User: The target is a DUF3783 domain-containing protein from Deferribacter.
Target sequence: MSGKKVLACGLDGEQKDLLMDLCSQKGFDYIFAYRNQDDLLIKDILNGAGNFEKGDIHSEVLIMFAGAEQNEIIDFIESYKKVDLPKPLFCMVTEHNLNWSLKELLDHLVKEREEVKRYMQNRNNNK
Starting nanobody, numbered sequentially along the chain: EVQLVESGGGLVQAGGSLRLSCVASGIGVEYSWLAWYRQPPGNERDWVATIEYDSPYYADSVKGRFTVSRDNAKNTLYLQMNSLEPEDTATYYCWDYQEAIWGQGTLVTVSS

This is the structural model for those sequences.
């Protein structure tokens, strides 16, 4: 029950406060990760690895859901859009990405976003 | 501007099948994290199915009867609904997790 979490990257101090408030309202725990954890596996970060020392903040904003039901994820995302927070890369934990490093996860999500942009541009240009 | 437009709803007898479509514009359905939701008359929206990349997920009430898929060339998400029951009667919505948008919905009525 208390296992639903948000793993977040890329937020500054004021933005972290806003996310913590949202998490509290929705019953989510939270973990903030930093660049010095880039080589750690997602599963290890979710279990507390990395000593929680503050490091450099990622340039990409990540909001990753762990242990939440689909209805809970949508409710969180709809509320997130109403808060003064930057547009993030949203994802959820899967059997596969638990075994990725934080850097691998972020690189994967960025590549997917860029591929979607190129695909849509090519379709518009081929008109 | 991102839009999702559902179609394919209608009246069908119990035991029948329908395929719903959700046509996207402004985003590509390939690599997208998308879901189907439904709202029965007088009730709240309930999750039906989600597809993240190539991984489908289903609510228990529809497992084995519904299949989510996509056609990247048509930029369309599908919901194949088999063995329909009167309890499946609802307005069905498409949802994009990244953009946090809903479509306008398509009504499915399953008669006994």
């Amino acid at each position: 029950m208390s296992g639903k979490k948000v793993l977040a990257c890329g937020l500054d101090g004021e933005q972290k406060d806003l996310l913590m408030d949202l998490c509290s309202q929705k019953g989510f725990d939270y973990i903030f990760a930093y660049r010095n954890q880039d080589d750690l596996l997602i599963k290890d970060i979710l279990n507390g690895a990395g000593n929680f020392e503050k490091g450099d903040i990622h340039s990409e904003v990540l909001i990753m859901f762990a242990g939440a039901e689909q209805n809970e994820i949508i409710d969180f995302i709809e509320s997130y859009k109403k808060v003064d927070l930057p547009k993030p890369l949203f994802c959820m934990v899967t059997e596969h990405n638990l075994n990725w490093s934080l850097k691998e996860l972020l690189d994967h999500l960025v590549k997917e976003r860029e591929e979607v942009k190129r695909y849509m541009q090519n379709r518009n240009n081929n008109k | 501007e991102v839009q999702l437009v559902e179609s394919g709803g209608g009246l069908v007898q119990a035991g029948g099948s329908l395929r719903l479509s959700c046509v996207a514009s402004g985003i590509g359905v390939e690599y997208s994290w998308l879901a189907w939701y439904r709202q029965p008359p007088g009730n709240e929206r309930d999750w039906v199915a989600t597809i993240e990349y190539d991984s489908p997920y289903y609510a228990d009430s529809v497992k084995g009867r519904f299949t989510v898929s996509r056609d990247n060339a048509k930029n369309t998400l599908y919901l194949q609904m088999n063995s329909l029951e009167p309890e499946d009667t609802a307005t069905y919505y498409c949802w994009d997790y990244q953009e946090a948008i809903w479509g306008q919905g398509t009504l499915v009525t399953v008669s006994s």

Model: All structures and outcomes here are computed by a model and remain unverified by measurement.

User: The binder's G28, in CDR1, grazes the target's V116 and M120. Assess whether G28->V damages predicted binding.

Model: It doesn't; predicted binding is stable. Valine rests against the target's V116 and Y119, but apparently adds too little nonpolar contact to matter. The starting sequence remains the working design.

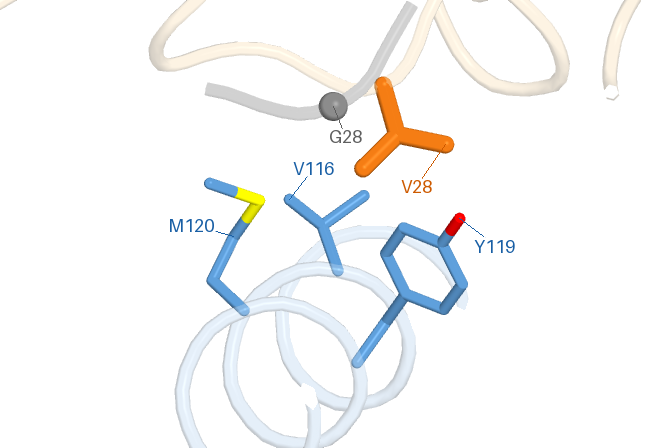
G28->V beside V116, Y119 and M120, with the old side chain gray, the new one orange and target residues blue. Only one of the repeated predictions is pictured each time, with dashes for its possible hydrogen bonds; the description keeps to bonds found in a majority of the models.

User: G26, also in CDR1, brushes the target's M120. Categorise G26->L: is it predicted to enhance affinity, reduce it or be neutral?

Model: Affinity-reducing, in the model. Leucine does reach the target's M120, but the loop may need glycine's backbone freedom more than that contact. Glycine stays.

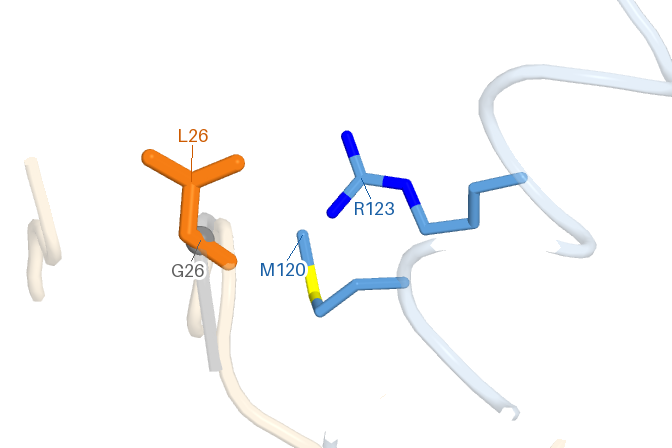
G26->L near the target's M120 and R123.

User: In CDR2, D54 has no steady target contact and Y57 lies against the target's M92. What happens to predicted affinity with D54->E and Y57->Q?

Model: Predicted affinity rises, and this mutant becomes the working design. E54 still has no steady partner, while Q57 hydrogen-bonds to the target's Q70. The binder's D46 gains a hydrogen bond to the target's N71, and its E99 loses a backbone bond to K81. Pairing the glutamine amides plausibly helps, though neither substitution is tested alone.

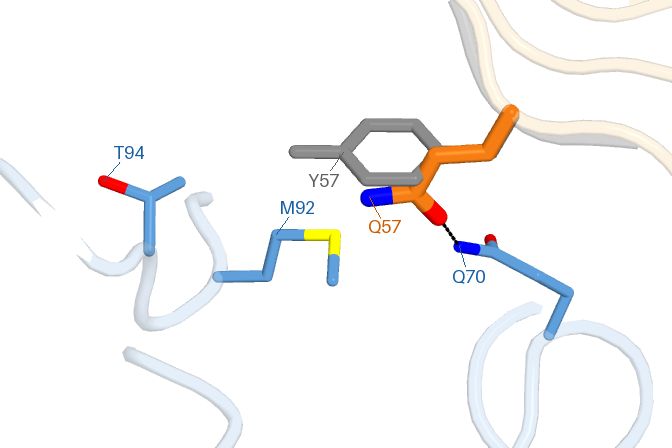
Y57->Q with the target's Q70, M92 and T94.

User: E99, in CDR3, forms a salt bridge with the target's K87. My budget covers only mutants predicted to bind better. Does E99->F qualify?

Model: It doesn't; predicted binding drops sharply. Phenylalanine leans on the target's K87 but cannot balance its positive charge, which is probably the cost. E99 stays.

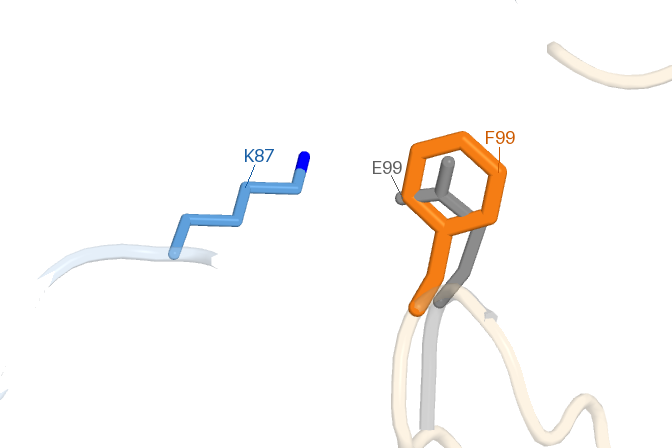
E99->F beside the target's K87.

User: Y53, in CDR2, touches the target's H108 and E112, hydrogen-bonding to the latter. Y97, in CDR3, hydrogen-bonds to the target's Q70 and covers I73 and I77. Are Y53->N and Y97->N together bad news for predicted binding?

Model: Yes, very bad news in the model, which cannot place the mutant reliably. Small, polar asparagines are probably poor replacements for broad rings, but the blame cannot be divided. Both tyrosines stay.

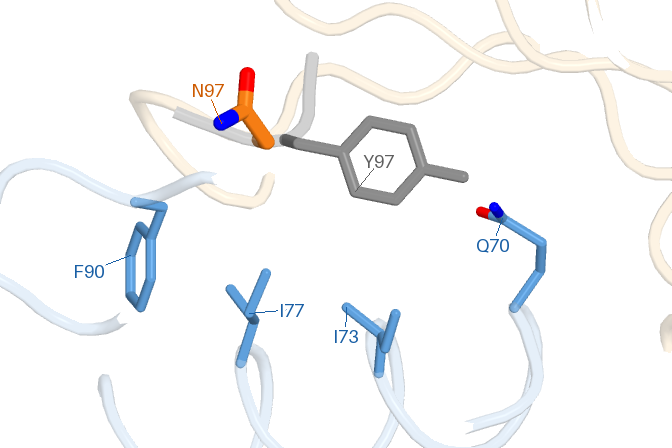
Y97->N with the target's Q70, I73, I77 and F90.

User: Y31, in CDR1, rests on the target's E115. Assess whether Y31->M damages predicted binding when paired with Y97->N, at the tyrosine that meets the target's Q70, I73 and I77.

Model: It does; predicted binding suffers badly, again without a trustworthy pose. Y97->N is common to this mutant and the previous one, making it the suspect, though not a proven cause. Neither substitution is kept.

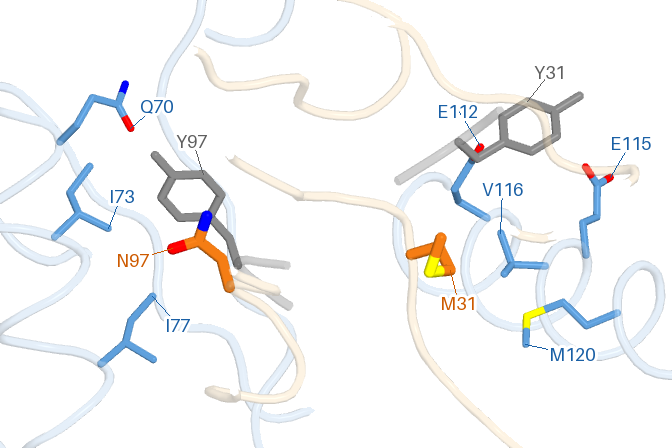
Y97->N and Y31->M with target residues including Q70, I73, I77 and E115.

User: In the working design, G26 skims the target's V116 and M120. How would you categorise the predicted effect of G26->I?

Model: Strongly affinity-reducing in the model, so it is dropped. Isoleucine finds no steady contact, and the binder loses both Y31's contact with the target's E115 and D46's hydrogen bond to N71. Since leucine also fares worse here, bulk may distort the loop.

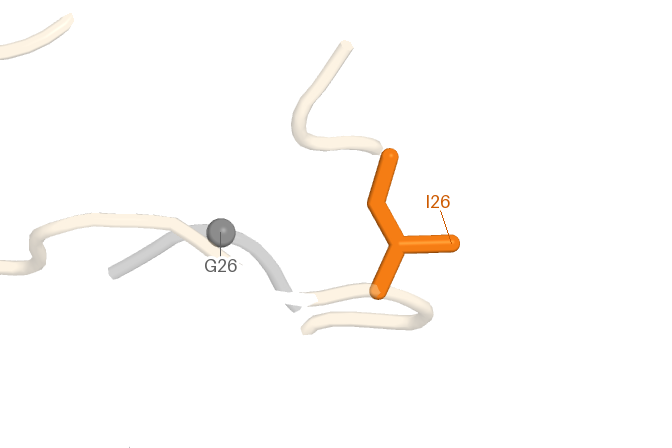
G26->I, with the old binder laid onto the new pose and no target residue close enough to draw.

User: Y53 meets the target's H108 and E112, Y97 meets Q70, I73 and I77, and E99 pairs with K87. What happens to computed affinity with Y53->N, Y97->F and E99->V?

Model: Computed affinity falls steeply, and no dependable pose emerges. The mutant removes the hydroxyls and the charge that bond to the target's E112, Q70 and K87. Any of these substitutions could contribute, and none is kept.

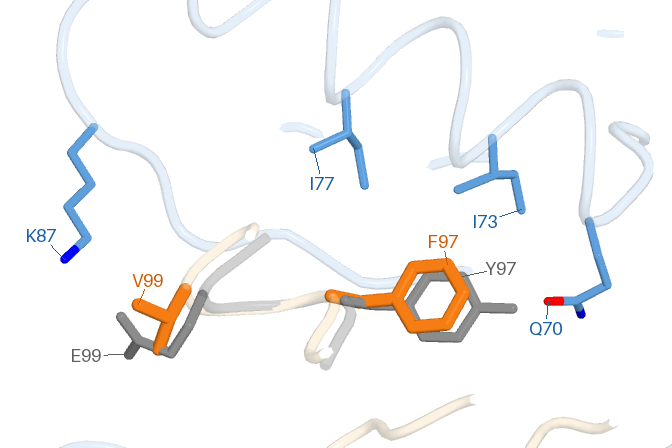
Y97->F and E99->V with the target's Q70, I73, I77 and K87.

User: Y31 lies on the target's E115, while E54 has no lasting partner. Do Y31->I and E54->F qualify as a predicted improvement?

Model: They don't; predicted binding goes far down, and both are discarded. Neither new side chain holds a target contact. The binder's W33 gains the target's F65, and hydrogen bonding to the target's N71 shifts from D46 and W47 to Y37. Losing Y31's ring or exposing a greasy F54 could each be costly.

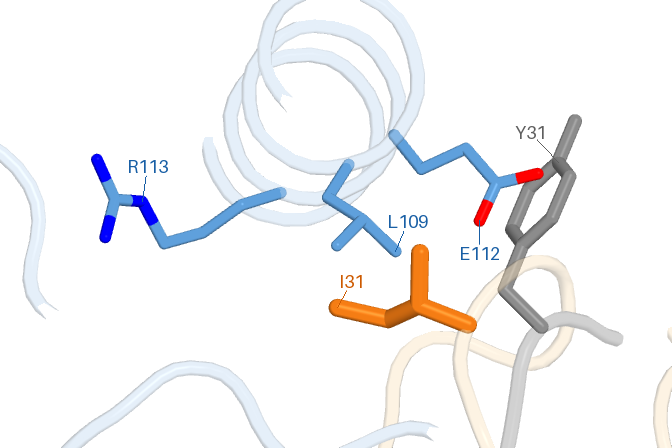
Y31->I near the target's L109, E112 and R113, with the old binder laid onto the new pose.

User: Q98, in CDR3, sits against the target's L89 and F90 and hydrogen-bonds to the F90 backbone. Y53 touches the target's H108 and E112. Are Y53->L and Q98->T bad news for modelled binding?

Model: Yes, the prediction is much worse and the pose is uncertain. Threonine may be too short to reach the target's backbone, though the leucine could also be responsible. The working design is unchanged.

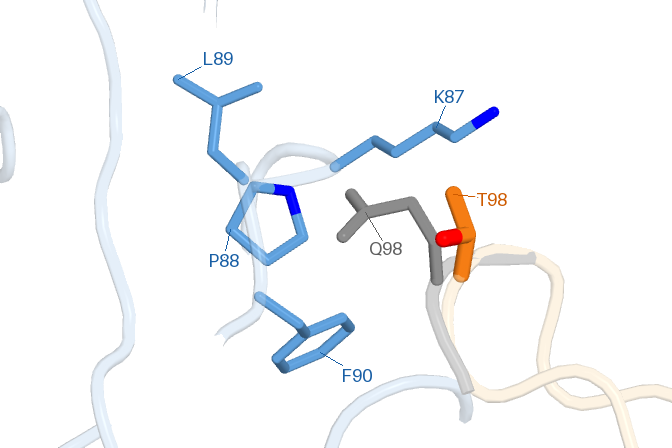
Q98->T with the target's K87, P88, L89 and F90.

User: Y53's ring contacts the target's H108 and E112, with a hydrogen bond to E112. Assess whether Y53->F alone damages predicted binding.

Model: It doesn't; predicted binding is stable. Phenylalanine keeps both contacts without the hydrogen bond, and the binder's E99 regains its backbone bond to the target's K81. The hydroxyl seems dispensable, but with no gain, tyrosine stays.

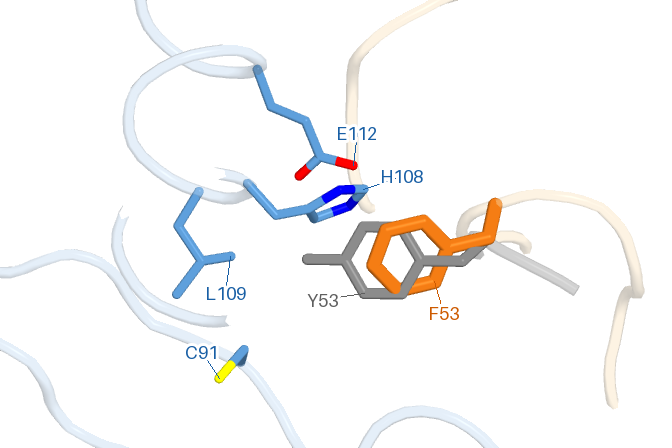
Y53->F with the target's C91, H108, L109 and E112.

User: W95, in CDR3, covers the target's I74 and I77. Categorise the predicted effect of W95->Q combined with Y53->F, at the ring beside the target's H108 and E112.

Model: Heavily affinity-reducing in the model, and not kept. Q95 retains only the target's I74, and F53 just grazes E112. Other contacts shift, with the binder's hydrogen bonds to the target's N71 lost. Because Y53->F alone is neutral, W95->Q is the likely cause: a polar amide covers isoleucines poorly compared with tryptophan.

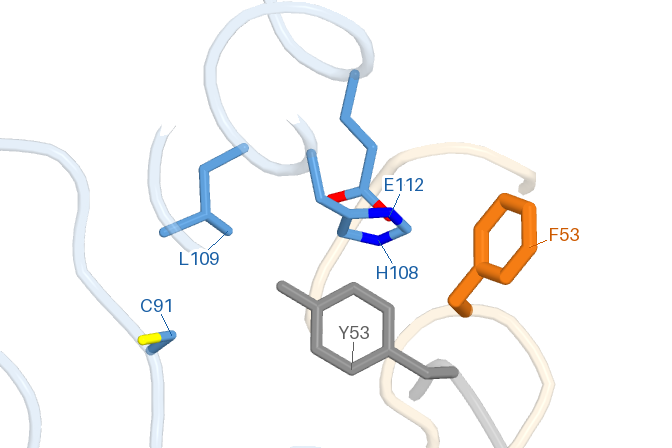
Y53->F in the double mutant, with the target's C91, H108, L109 and E112.

User: What happens to predicted affinity with Y53->H, replacing that same tyrosine against the target's H108 and E112?

Model: Predicted affinity rises, giving a new working design. Histidine gives up the target's H108 but still touches and hydrogen-bonds to E112. A smaller polar ring may sit more comfortably there, though the contacts alone don't explain the gain.

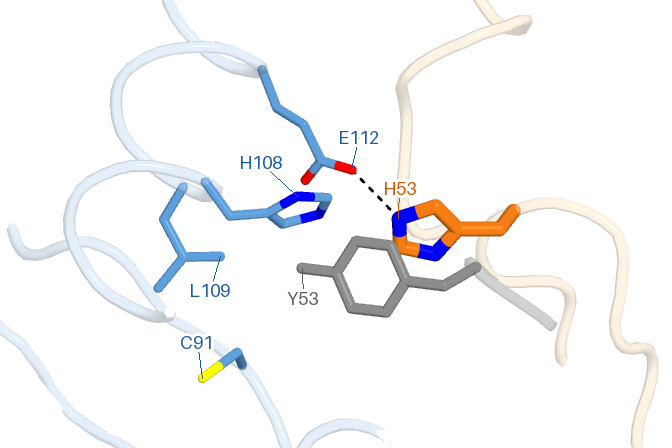
Y53->H with the target's C91, H108, L109 and E112.

User: Y97 still bonds to the target's Q70 and lies across I73 and I77. Would Y97->S earn a place in a budget limited to predicted improvements?

Model: It wouldn't; predicted binding plunges. Serine only brushes the target's F90. The binder's Q57 loses the target's Q70 and its Q98 loses F90, and new contacts from Y31, W33 and T50 don't compensate. This single substitution suggests that Y97 anchors the interface and supports its neighbours, so it stays.

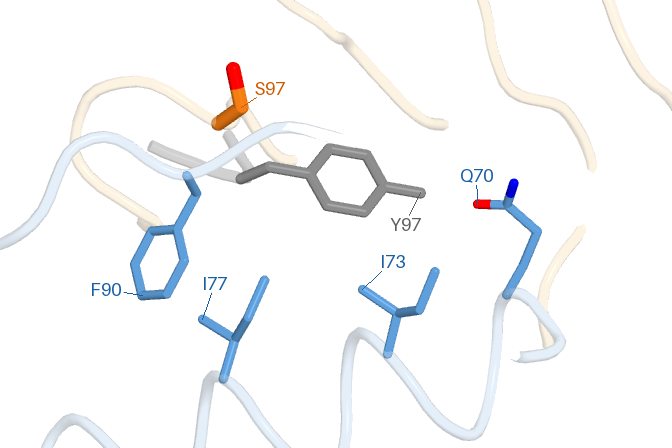
Y97->S with the target's Q70, I73, I77 and F90.

User: G28 now lightly touches the target's V116, Y119 and M120. Is G28->L bad news for predicted binding?

Model: No, the model makes it good news, and it joins the working design. Leucine settles against the target's V116, Y119 and M120. The binder's W33 and T50 gain contacts with the target's I73 and Q70, while its Y31 leaves E115 and its N72 loses a backbone bond to Y119. Leucine probably fills this nonpolar helix surface better than the shorter valine, although valine was tried in an earlier design.

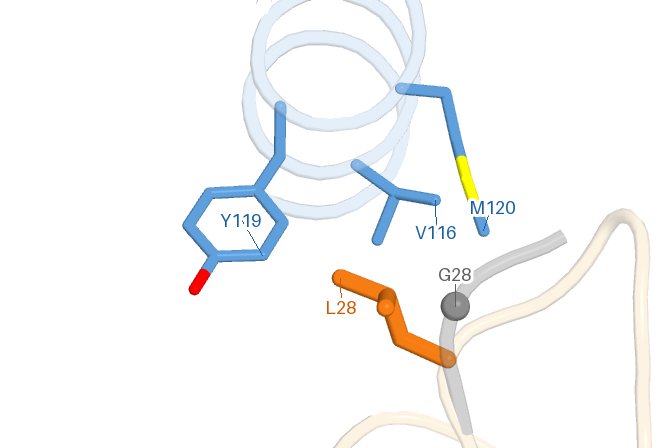
G28->L against the target's V116, Y119 and M120.

User: In CDR2, E52 grazes the target's M92 and T94, H53 now only skims E112, and P56 has no steady contact. Assess whether E52->Y, H53->G and P56->L damage predicted binding.

Model: They don't; predicted binding improves, and all enter the working design. Y52 lies across the target's C91, M92 and T94, while G53 and L56 make no steady contact. The binder's W33 gains the target's F65, T50 hydrogen-bonds to Q70, and Y31 loses V116. A ring plausibly suits this largely nonpolar patch better than a carboxylate, and glycine may give it room, but no substitution is isolated.

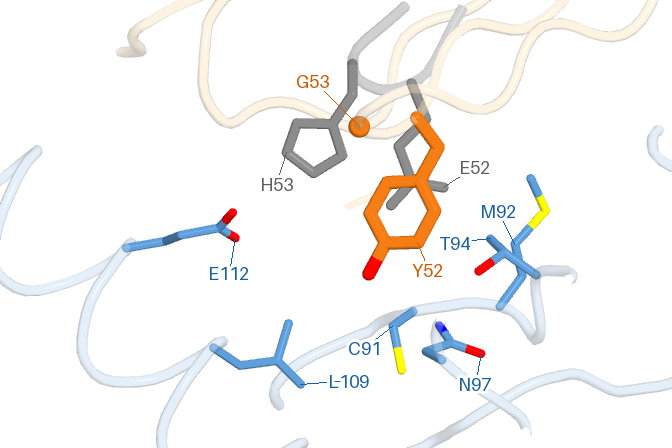
E52->Y and H53->G with target residues including C91, M92, T94 and E112.

User: Q57 hydrogen-bonds to the target's Q70. Categorise Q57->E by its predicted effect on affinity.

Model: Affinity-neutral, in the model. Glutamate also hydrogen-bonds to the target's Q70, suggesting that reach and an accepting oxygen matter more than charge. Q57 stays.

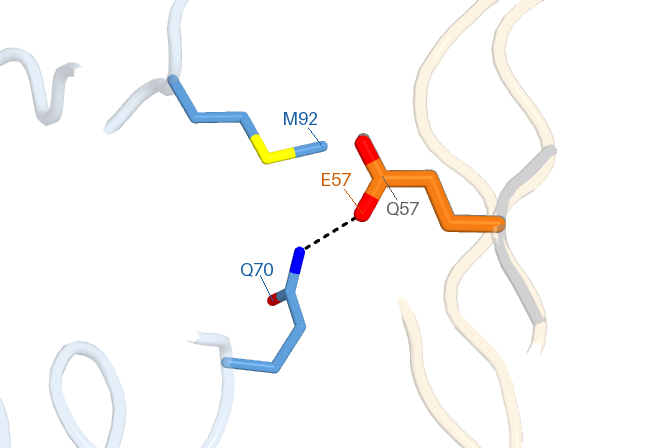
Q57->E with the target's Q70 and M92.

User: Which design is best overall, and what does this target want from a binder?

Model: The best carries G28->L, E52->Y, Y53->G, D54->E, P56->L and Y57->Q. It is predicted to bind far better than the start, with a confidently modelled interface.

Final sequence: EVQLVESGGGLVQAGGSLRLSCVASGILVEYSWLAWYRQPPGNERDWVATIYGESLQYADSVKGRFTVSRDNAKNTLYLQMNSLEPEDTATYYCWDYQEAIWGQGTLVTVSS

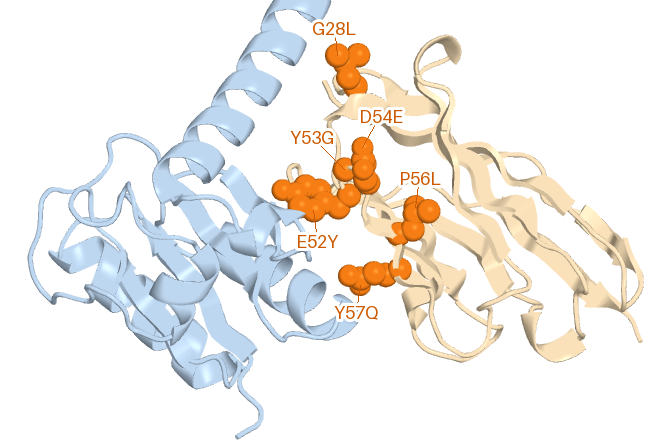
The final complex, with the target pale blue, the binder pale orange and side chains that differ from the start as orange spheres.

The predictions favor large aromatics over the target's nonpolar surface: the binder's Y97 on I73 and I77, W95 on I74, and Y52 on C91, M92 and T94. The binder's W33, never substituted, spans the target's F65, I73 and F90 to M92. Leucine at binder position 28 suits the target's V116 and Y119.

Around these, the model favors matched polar partners. The target's Q70 takes hydrogen bonds from the binder's Y97, T50 and a glutamine or glutamate at 57. The binder's Q98 reaches the target's backbone at P88 and F90, and E99 supplies a negative charge for K87. Binder position 53 can do without a ring, at least alongside Y52 and L56.

The predictions argue against bulk at the binder's G26, smaller polar residues at W95 or Y97, and losing the charge at E99. Replacing Y31 or Q98 also looks risky, though that evidence comes only from combined substitutions.